Nanobody design against a DUF2795 domain-containing protein from Micrococcales

The surface that the nanobody covered on this DUF2795 domain-containing protein was formed mainly by two helical stretches. It combined small and hydrophobic side chains with charged arginines and glutamates.

Target sequence: MSTVHGAGGADPEATLAADLAGLRVALAEHPFPTRQDDLIAACIGRGVPARLCCRLSRLTRTREYASMAEVCADIVRVEEEAHALDG

Starting nanobody sequence: QVQLVESGGGLVQPGGRLRLSCAASGFTFEIIRAQWYRQSPGTERELVAAISMGDGSADYGDSVKGRFTISRDNAKTTVYLEMNSLKPEDTATYYCSALDWGGKYWGRGTQVTVSS

Structure prediction before any mutation:
Amino acid sequence: MSTVHGAGGADPEATLAADLAGLRVALAEHPFPTRQDDLIAACIGRGVPARLCCRLSRLTRTREYASMAEVCADIVRVEEEAHALDG
Amino acid sequence: QVQLVESGGGLVQPGGRLRLSCAASGFTFEIIRAQWYRQSPGTERELVAAISMGDGSADYGDSVKGRFTISRDNAKTTVYLEMNSLKPEDTATYYCSALDWGGKYWGRGTQVTVSS
Repeated sequence: MSTVHGAGGADPEATLAADLAGLRVALAEHPFPTRQDDLIAACIGRGVPARLCCRLSRLTRTREYASMAEVCADIVRVEEEAHALDG
Repeated sequence: QVQLVESGGGLVQPGGRLRLSCAASGFTFEIIRAQWYRQSPGTERELVAAISMGDGSADYGDSVKGRFTISRDNAKTTVYLEMNSLKPEDTATYYCSALDWGGKYWGRGTQVTVSS
């Protein structure tokens, strides 16, 4: 099975990948372990696009993240839930 | 070149079991999350199970909870789906997907048919 990638733009999978790459860059120096509110504050302080902050705002408030890979895995989990609802 | 190759599909009777494997190769970065999806003709693709590769935490679709188990072997870069108590409604093509820092990738799928 293939998805349409040639058009660019609104492909949800490509958008997710770009957002993860953007967060990785923005939070490259961020100390771990961390929590959602510290991640959001760091991103606001760096002036990242609101879309990236929105990704972080959907994470579990109480979870402690040991690495950026864990943060990104949880962003993907949230996207999976949203995608399943859209069907 | 990134590749995901599924295997382990086949024909099985109701109540039976199967183990699917998804072998990953060609990734430049570590895989952060992997998934199994399934799709029957004329239906939308359904998330079956997902696993975070770092800590091994797993999530399941409601229809398979308690019957299916996702796991991984990071040393082999392989993801598994253990399918127990199979039902005719589990009949579908099962697709592996995975994300690294560069994008999301899909396998070609393996057929699972549950029929008496």

One helical stretch of the target ran from E13 to R24 and the other from M68 to E81, with R63 in a nearby loop. Numbering is sequential along each chain and follows no antibody scheme. Every structure here was a model of the complex, and every binding outcome a prediction rather than a measurement. Each step made one or more replacements in the reference, the best binder up to that point.

Step 1. R33K was predicted to impair binding severely. In the binder's CDR1, R33 had lain against target A73, V76 and R77 and formed a salt bridge with E80. With lysine, the model could not place the binder reliably. The charge was preserved, so arginine's reach and broad, flat tip probably mattered too.

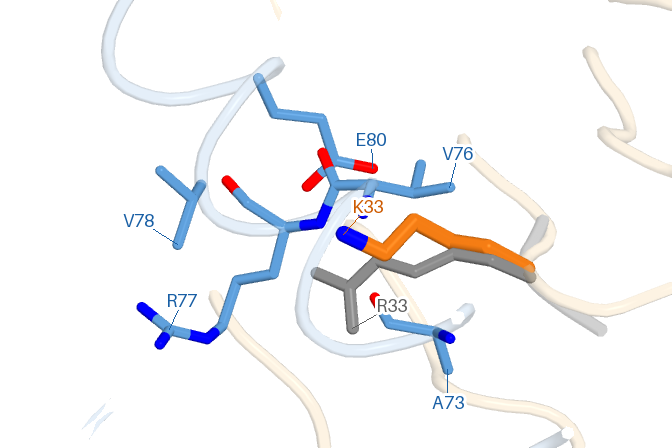
R33K laid onto the reference pose near target A73, V76, R77 and E80, with the old side chain gray, the new one orange and target residues blue. Dashes in these pictures mark polar contacts in a single prediction; the text goes by what most predictions agree on, which may be fewer bonds.

Step 2. With I32M + W101E, predicted affinity was far lower. Binder I32 had touched target A69 and C72, while W101 in CDR3 covered R24, M68, A69 and C72. No dependable complex emerged. A charged glutamate may have suited this largely nonpolar patch poorly, though the methionine could also have contributed.

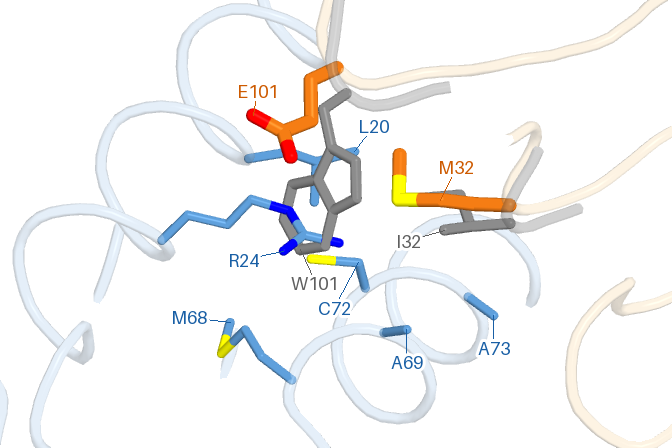
I32M + W101E near target R24, M68, A69 and C72.

Step 3. E30L + R33H + W101F + G102L made the nanobody much less likely to bind, by the model. Binder E30 and G102 had only grazed target A69 and A17, whereas R33 and W101 made substantial contacts. Histidine, shorter and mostly neutral, was unlikely to preserve the bridge to target E80, but the uncertain pose left the cause open.

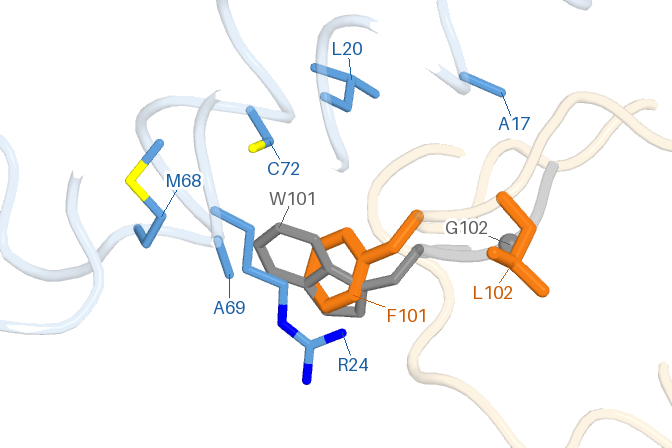
W101F + G102L laid onto the reference pose near target A17, L20, R24 and C72.

Step 4. Predicted binding was far weaker with R33S + G54D, and the binder's position became uncertain. Serine lacked the length and charge that had let R33 pair with target E80. In CDR2, G54 had made no consistent contact, and aspartate there may have added repulsion from target E70.

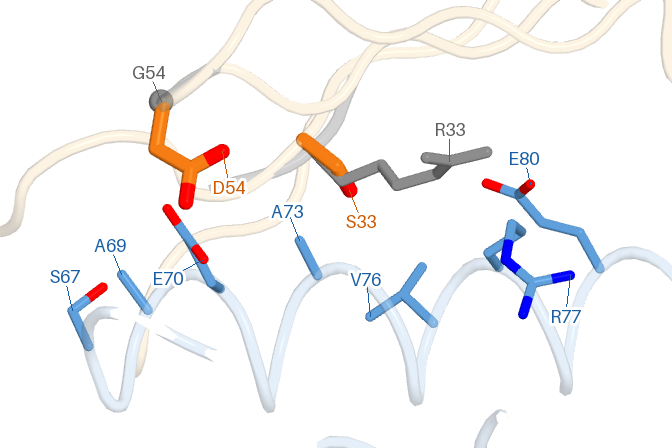
R33S + G54D laid onto the reference pose near target E70, V76, R77 and E80.

Step 5. R33N + S52T + W101R + K104H lowered predicted affinity sharply. The binder gave up the side chains that had met target E80 (R33), the patch around C72 (W101) and E13 (K104), while S52 had only brushed A73. Arginine at 101 might also have repelled target R24, but no trustworthy pose was available to show this.

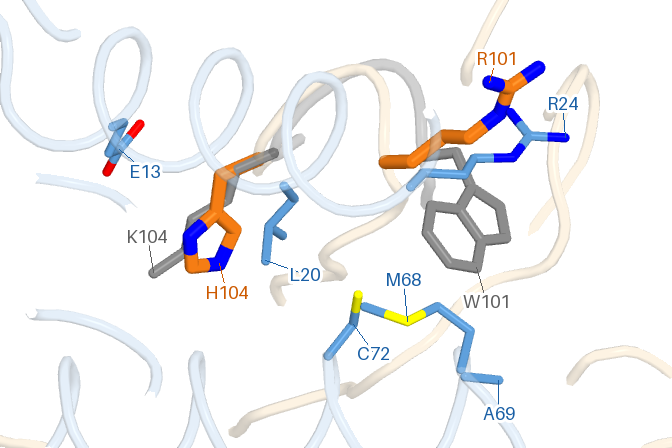
W101R + K104H laid onto the reference pose near target E13, R24, M68 and C72.

Step 6. I32A + D59S was predicted to weaken binding greatly, leaving no well-defined complex. Binder I32 had rested on target A69 and C72, and D59 in CDR2 on R77. Lost nonpolar bulk and the loss of an acid beside an arginine were both plausible causes.

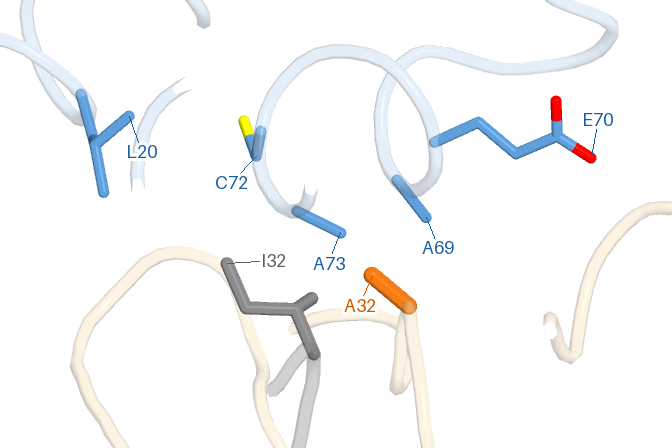
I32A near target A69, C72 and A73.

Step 7. For Q35L, predicted binding was much weaker. Binder Q35 had hydrogen-bonded to target E80, which a leucine side chain cannot do. The model lost confidence in the pose after this single replacement, suggesting that the carboxylate needed a polar partner here.

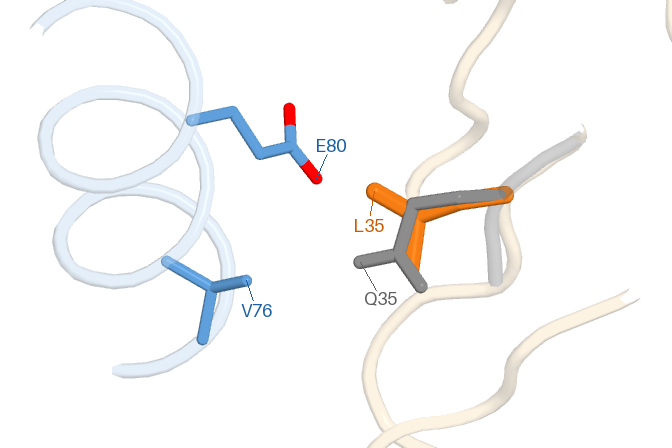
Q35L laid onto the reference pose near target V76 and E80.

Step 8. The model rated R33A + K104S far less likely to bind and found no convincing placement. Both replacements removed a positive binder side chain from beside a target glutamate: R33 from E80, and K104 from E13. Given step 1, losing R33 could have been enough.

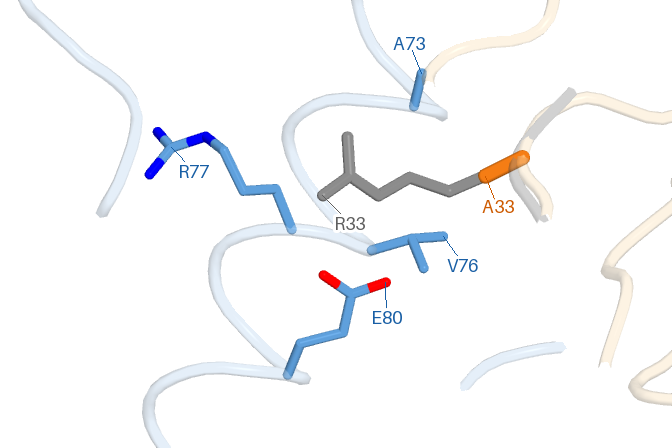
R33A laid onto the reference pose near target A73, V76, R77 and E80.

Step 9. A50S was predicted to impair binding heavily. Binder A50, in CDR2, had made only marginal contact with target E80, yet adding a hydroxyl left the pose unresolved. The contacts did not explain so large an effect.

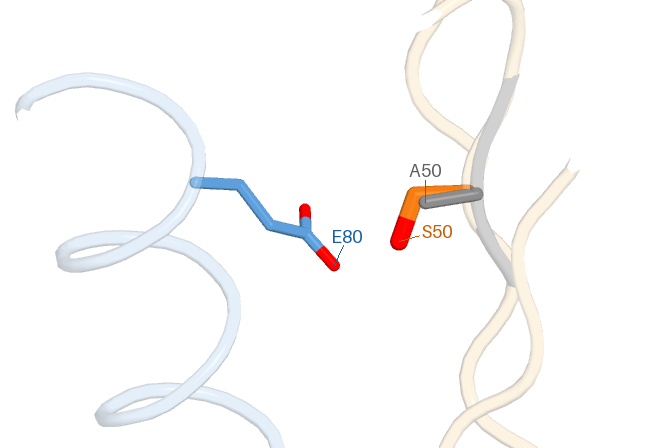
A50S laid onto the reference pose near target E80.

Step 10. W101F was predicted to improve binding and became the reference. Binder F101 kept tryptophan's contacts with target R24, M68 and C72 and exchanged A69 for L20, while R33 gained packing against E80. The smaller ring apparently fitted better between the helices. This suggested that the trouble in step 3 lay with the accompanying replacements.

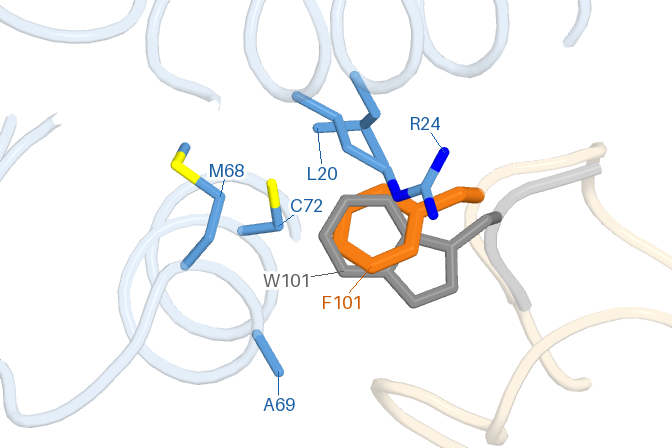
W101F near target L20, R24, M68 and C72.

Step 11. Predicted affinity fell steeply with I32V + F101I, and no reliable pose remained. Binder I32 had by then lain on target C72 and A73, and F101 on L20, R24, M68 and C72. Both new side chains were hydrophobic but smaller, so hydrophobicity alone seemed insufficient without the right size and shape.

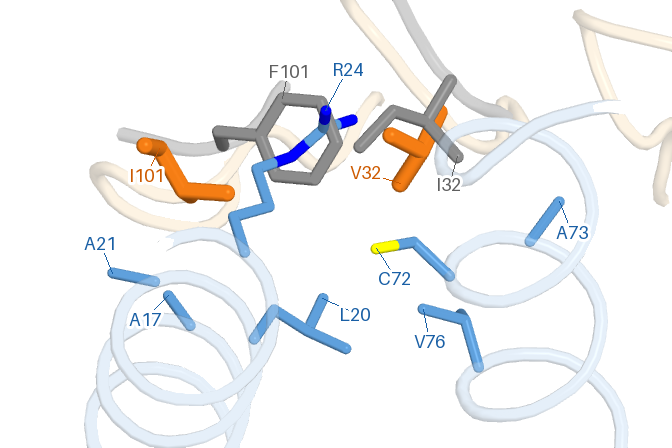
I32V + F101I near target L20, R24, C72 and A73.

Step 12. E30I + L99K gave much weaker predicted binding and an ill-defined complex. Binder E30 had scarcely reached target A69, but L99 in CDR3 had sat against V76. Putting a charge against that valine was the likelier problem, although neither replacement was tried alone.

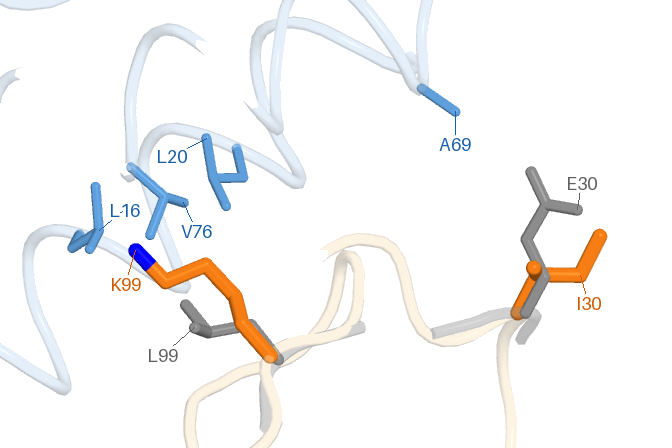
E30I + L99K laid onto the reference pose near target L16, L20, A69 and V76.

Step 13. With A50N, the nanobody was far less likely to bind, by the model, and again could not be placed with confidence. Binder A50's light touch on target E80 offered little explanation. Serine and asparagine are both larger and more polar than alanine, so either may have disturbed the binder's side chains around E80.

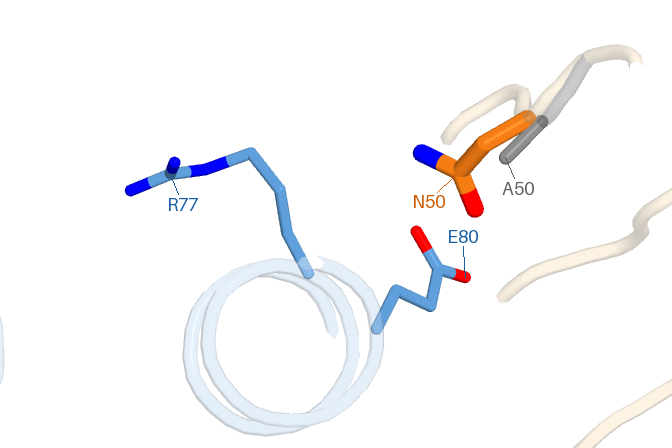
A50N laid onto the reference pose near target R77 and E80.

Step 14. F29W + D59L + F101L + G102N was predicted to impair binding markedly. Binder F29 had contacted target R24, D59 had met R77, and F101 had filled the patch by L20 and C72; G102 had no regular partner. Losing the ring or the acid, or crowding R24, could each explain why no credible pose formed.

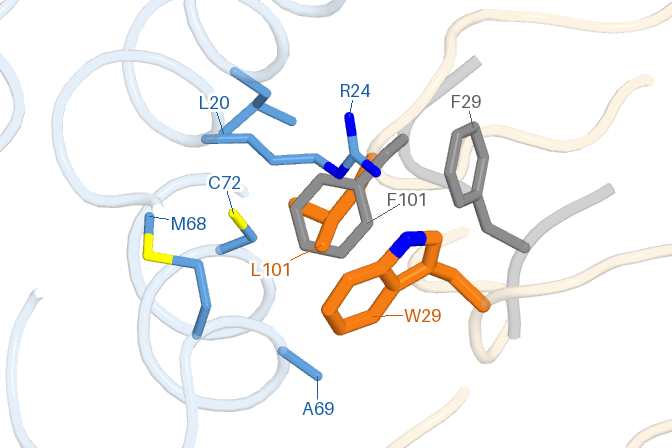
F29W + F101L near target L20, R24, M68 and C72.

Step 15. Predicted affinity was higher with S52N + G54P + S57D + G102N, and all were carried into the new reference. These binder positions had made little or no contact. Now N52 packed against target A73, P54 against A69 and E70, and N102 grazed A17. Binder D57 and D59 formed salt bridges with target R77, although R33 also came near that like charge. Broader CDR2 contact and proline's rigidity may have helped, but no single replacement could be credited.

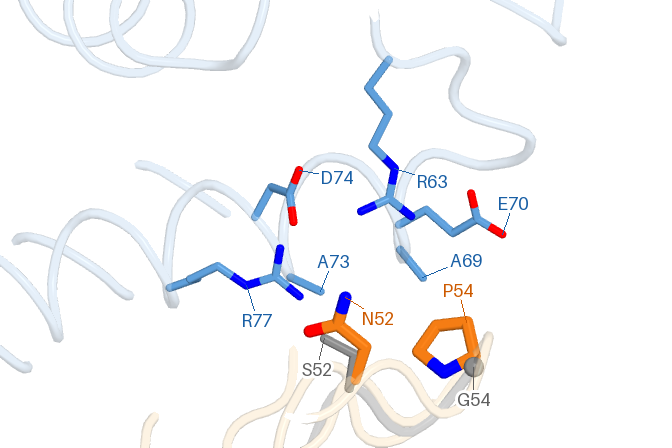
S52N + G54P near target A69, E70, A73 and R77.

Step 16. I32L + F101Y strengthened predicted binding, and this variant became the reference. Binder L32 added target A69 to its contacts with C72 and A73, while Y101 added A21 to L20, R24 and C72. Binder P54 also reached target A73, and D55 packed against E70. The salt bridges from D57 and D59 to R77 disappeared, as did R33's packing on E80, so closer fit across the helices apparently outweighed those losses.

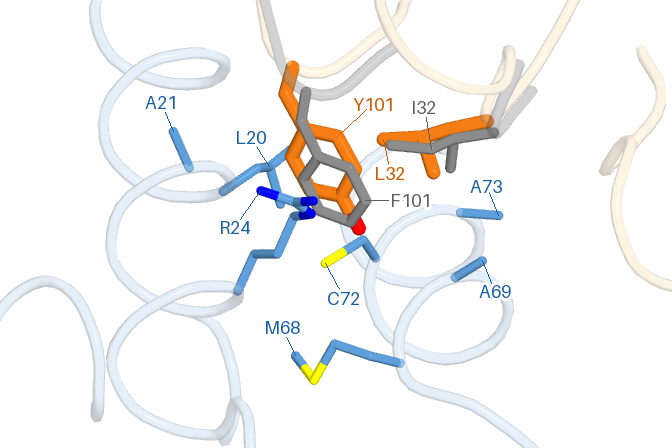
I32L + F101Y near target L20, A21, R24, A69, C72 and A73.

Step 17. P54L + D100E + Y101N + K104R left predicted binding far weaker and the pose in doubt. Binder P54 had covered target A69, E70 and A73, D100 had skimmed A17, and K104 had formed a salt bridge with E13. Asparagine probably could not fill the space Y101 had occupied between target L20 and C72, though the other replacements may have shared the cost.

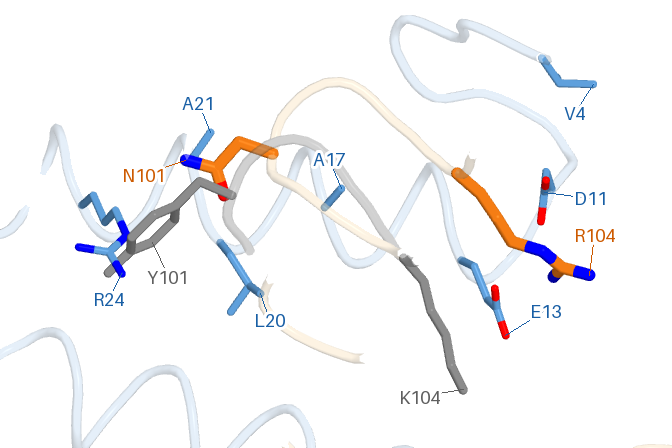
Y101N + K104R near target E13, L20, A21 and R24.

Step 18. For L32N + Y101H, predicted affinity was much lower, although the model still placed the binder. Binder N32 lost target A69, and H101 lost C72 while gaining a hydrogen bond to R24. Binder L99 shifted from target V76 to L16, F29 left R24, and D55 stopped packing on E70, though R33 regained packing on E80. The new hydrogen bond seemingly could not repay the loss of nonpolar coverage.

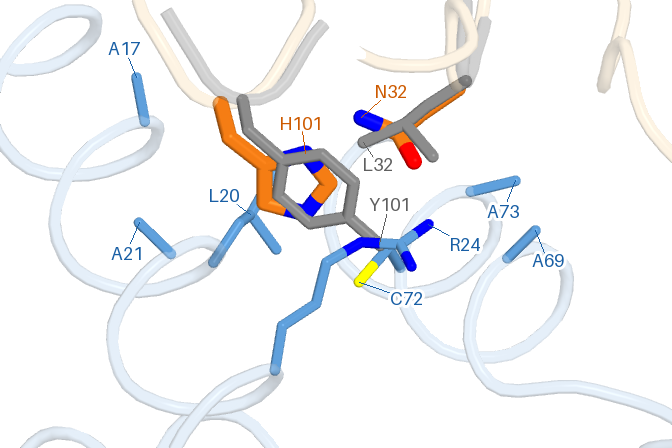
L32N + Y101H near target A21, R24, A69 and C72.

Step 19. R33D + Y101F was predicted to impair binding drastically, with no secure pose. Aspartate put a negative charge where binder R33 had paired with target E80, and phenylalanine removed the hydroxyl from the ring lying by target A21 and R24. Since F101 had served in earlier references, the charge reversal was the likelier cause.

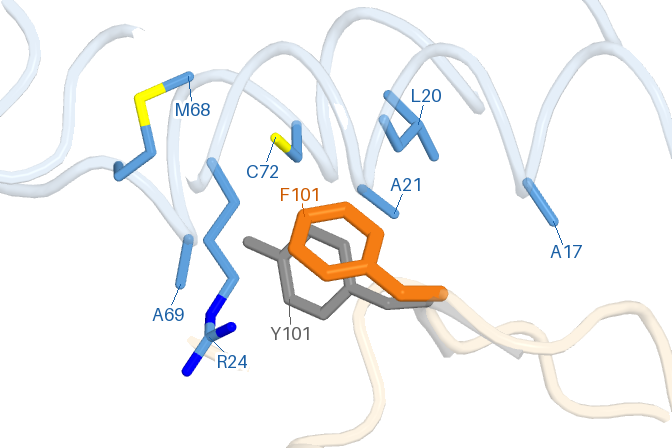
Y101F laid onto the reference pose near target L20, A21, R24 and C72.

The best design overall was the reference from step 16, carrying I32L + S52N + G54P + S57D + W101Y + G102N. Its predicted binding was far stronger than that of the starting nanobody, and its interface was modeled with confidence.

Final nanobody sequence: QVQLVESGGGLVQPGGRLRLSCAASGFTFEILRAQWYRQSPGTERELVAAINMPDGDADYGDSVKGRFTISRDNAKTTVYLEMNSLKPEDTATYYCSALDYNGKYWGRGTQVTVSS

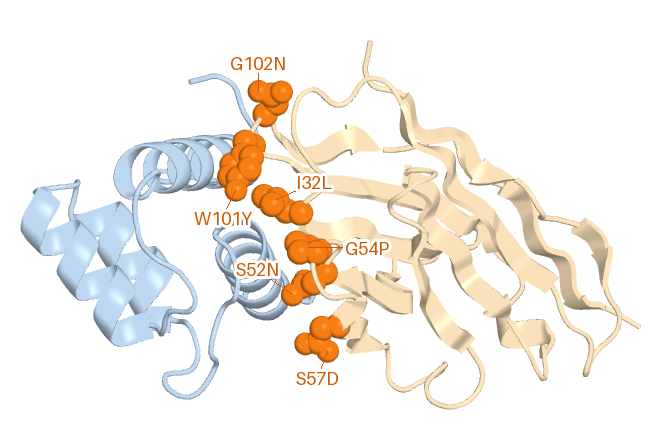
The whole final complex, with the target pale blue, the binder pale orange and side chains that differ from the start as orange spheres.

The predictions favored a binder that met target E80 with arginine at 33 and a hydrogen-bonding glutamine at 35, while keeping alanine at 50. Each of these preferences was supported by a single replacement. At binder position 101 they favored a six-membered aromatic ring against target L20, R24 and C72: phenylalanine outperformed tryptophan, and tyrosine did best when paired with leucine at 32, which covered target A69, C72 and A73.

With less direct evidence, the predictions also favored binder N52 and P54 over the target's A69 to A73 stretch, and hydrophobic L99 against V76. The best design retained binder F29 against target R24, along with complementary charges: D55 by target R63, D59 by R77 and K104 by E13.

The predictions argued against replacing binder R33, even with lysine, removing the hydrogen bond at 35, or putting larger polar residues at 50. Variants with smaller side chains at 32, a charge at 99, or charged, aliphatic or small polar residues at 101 also fared poorly, although those replacements always came with others.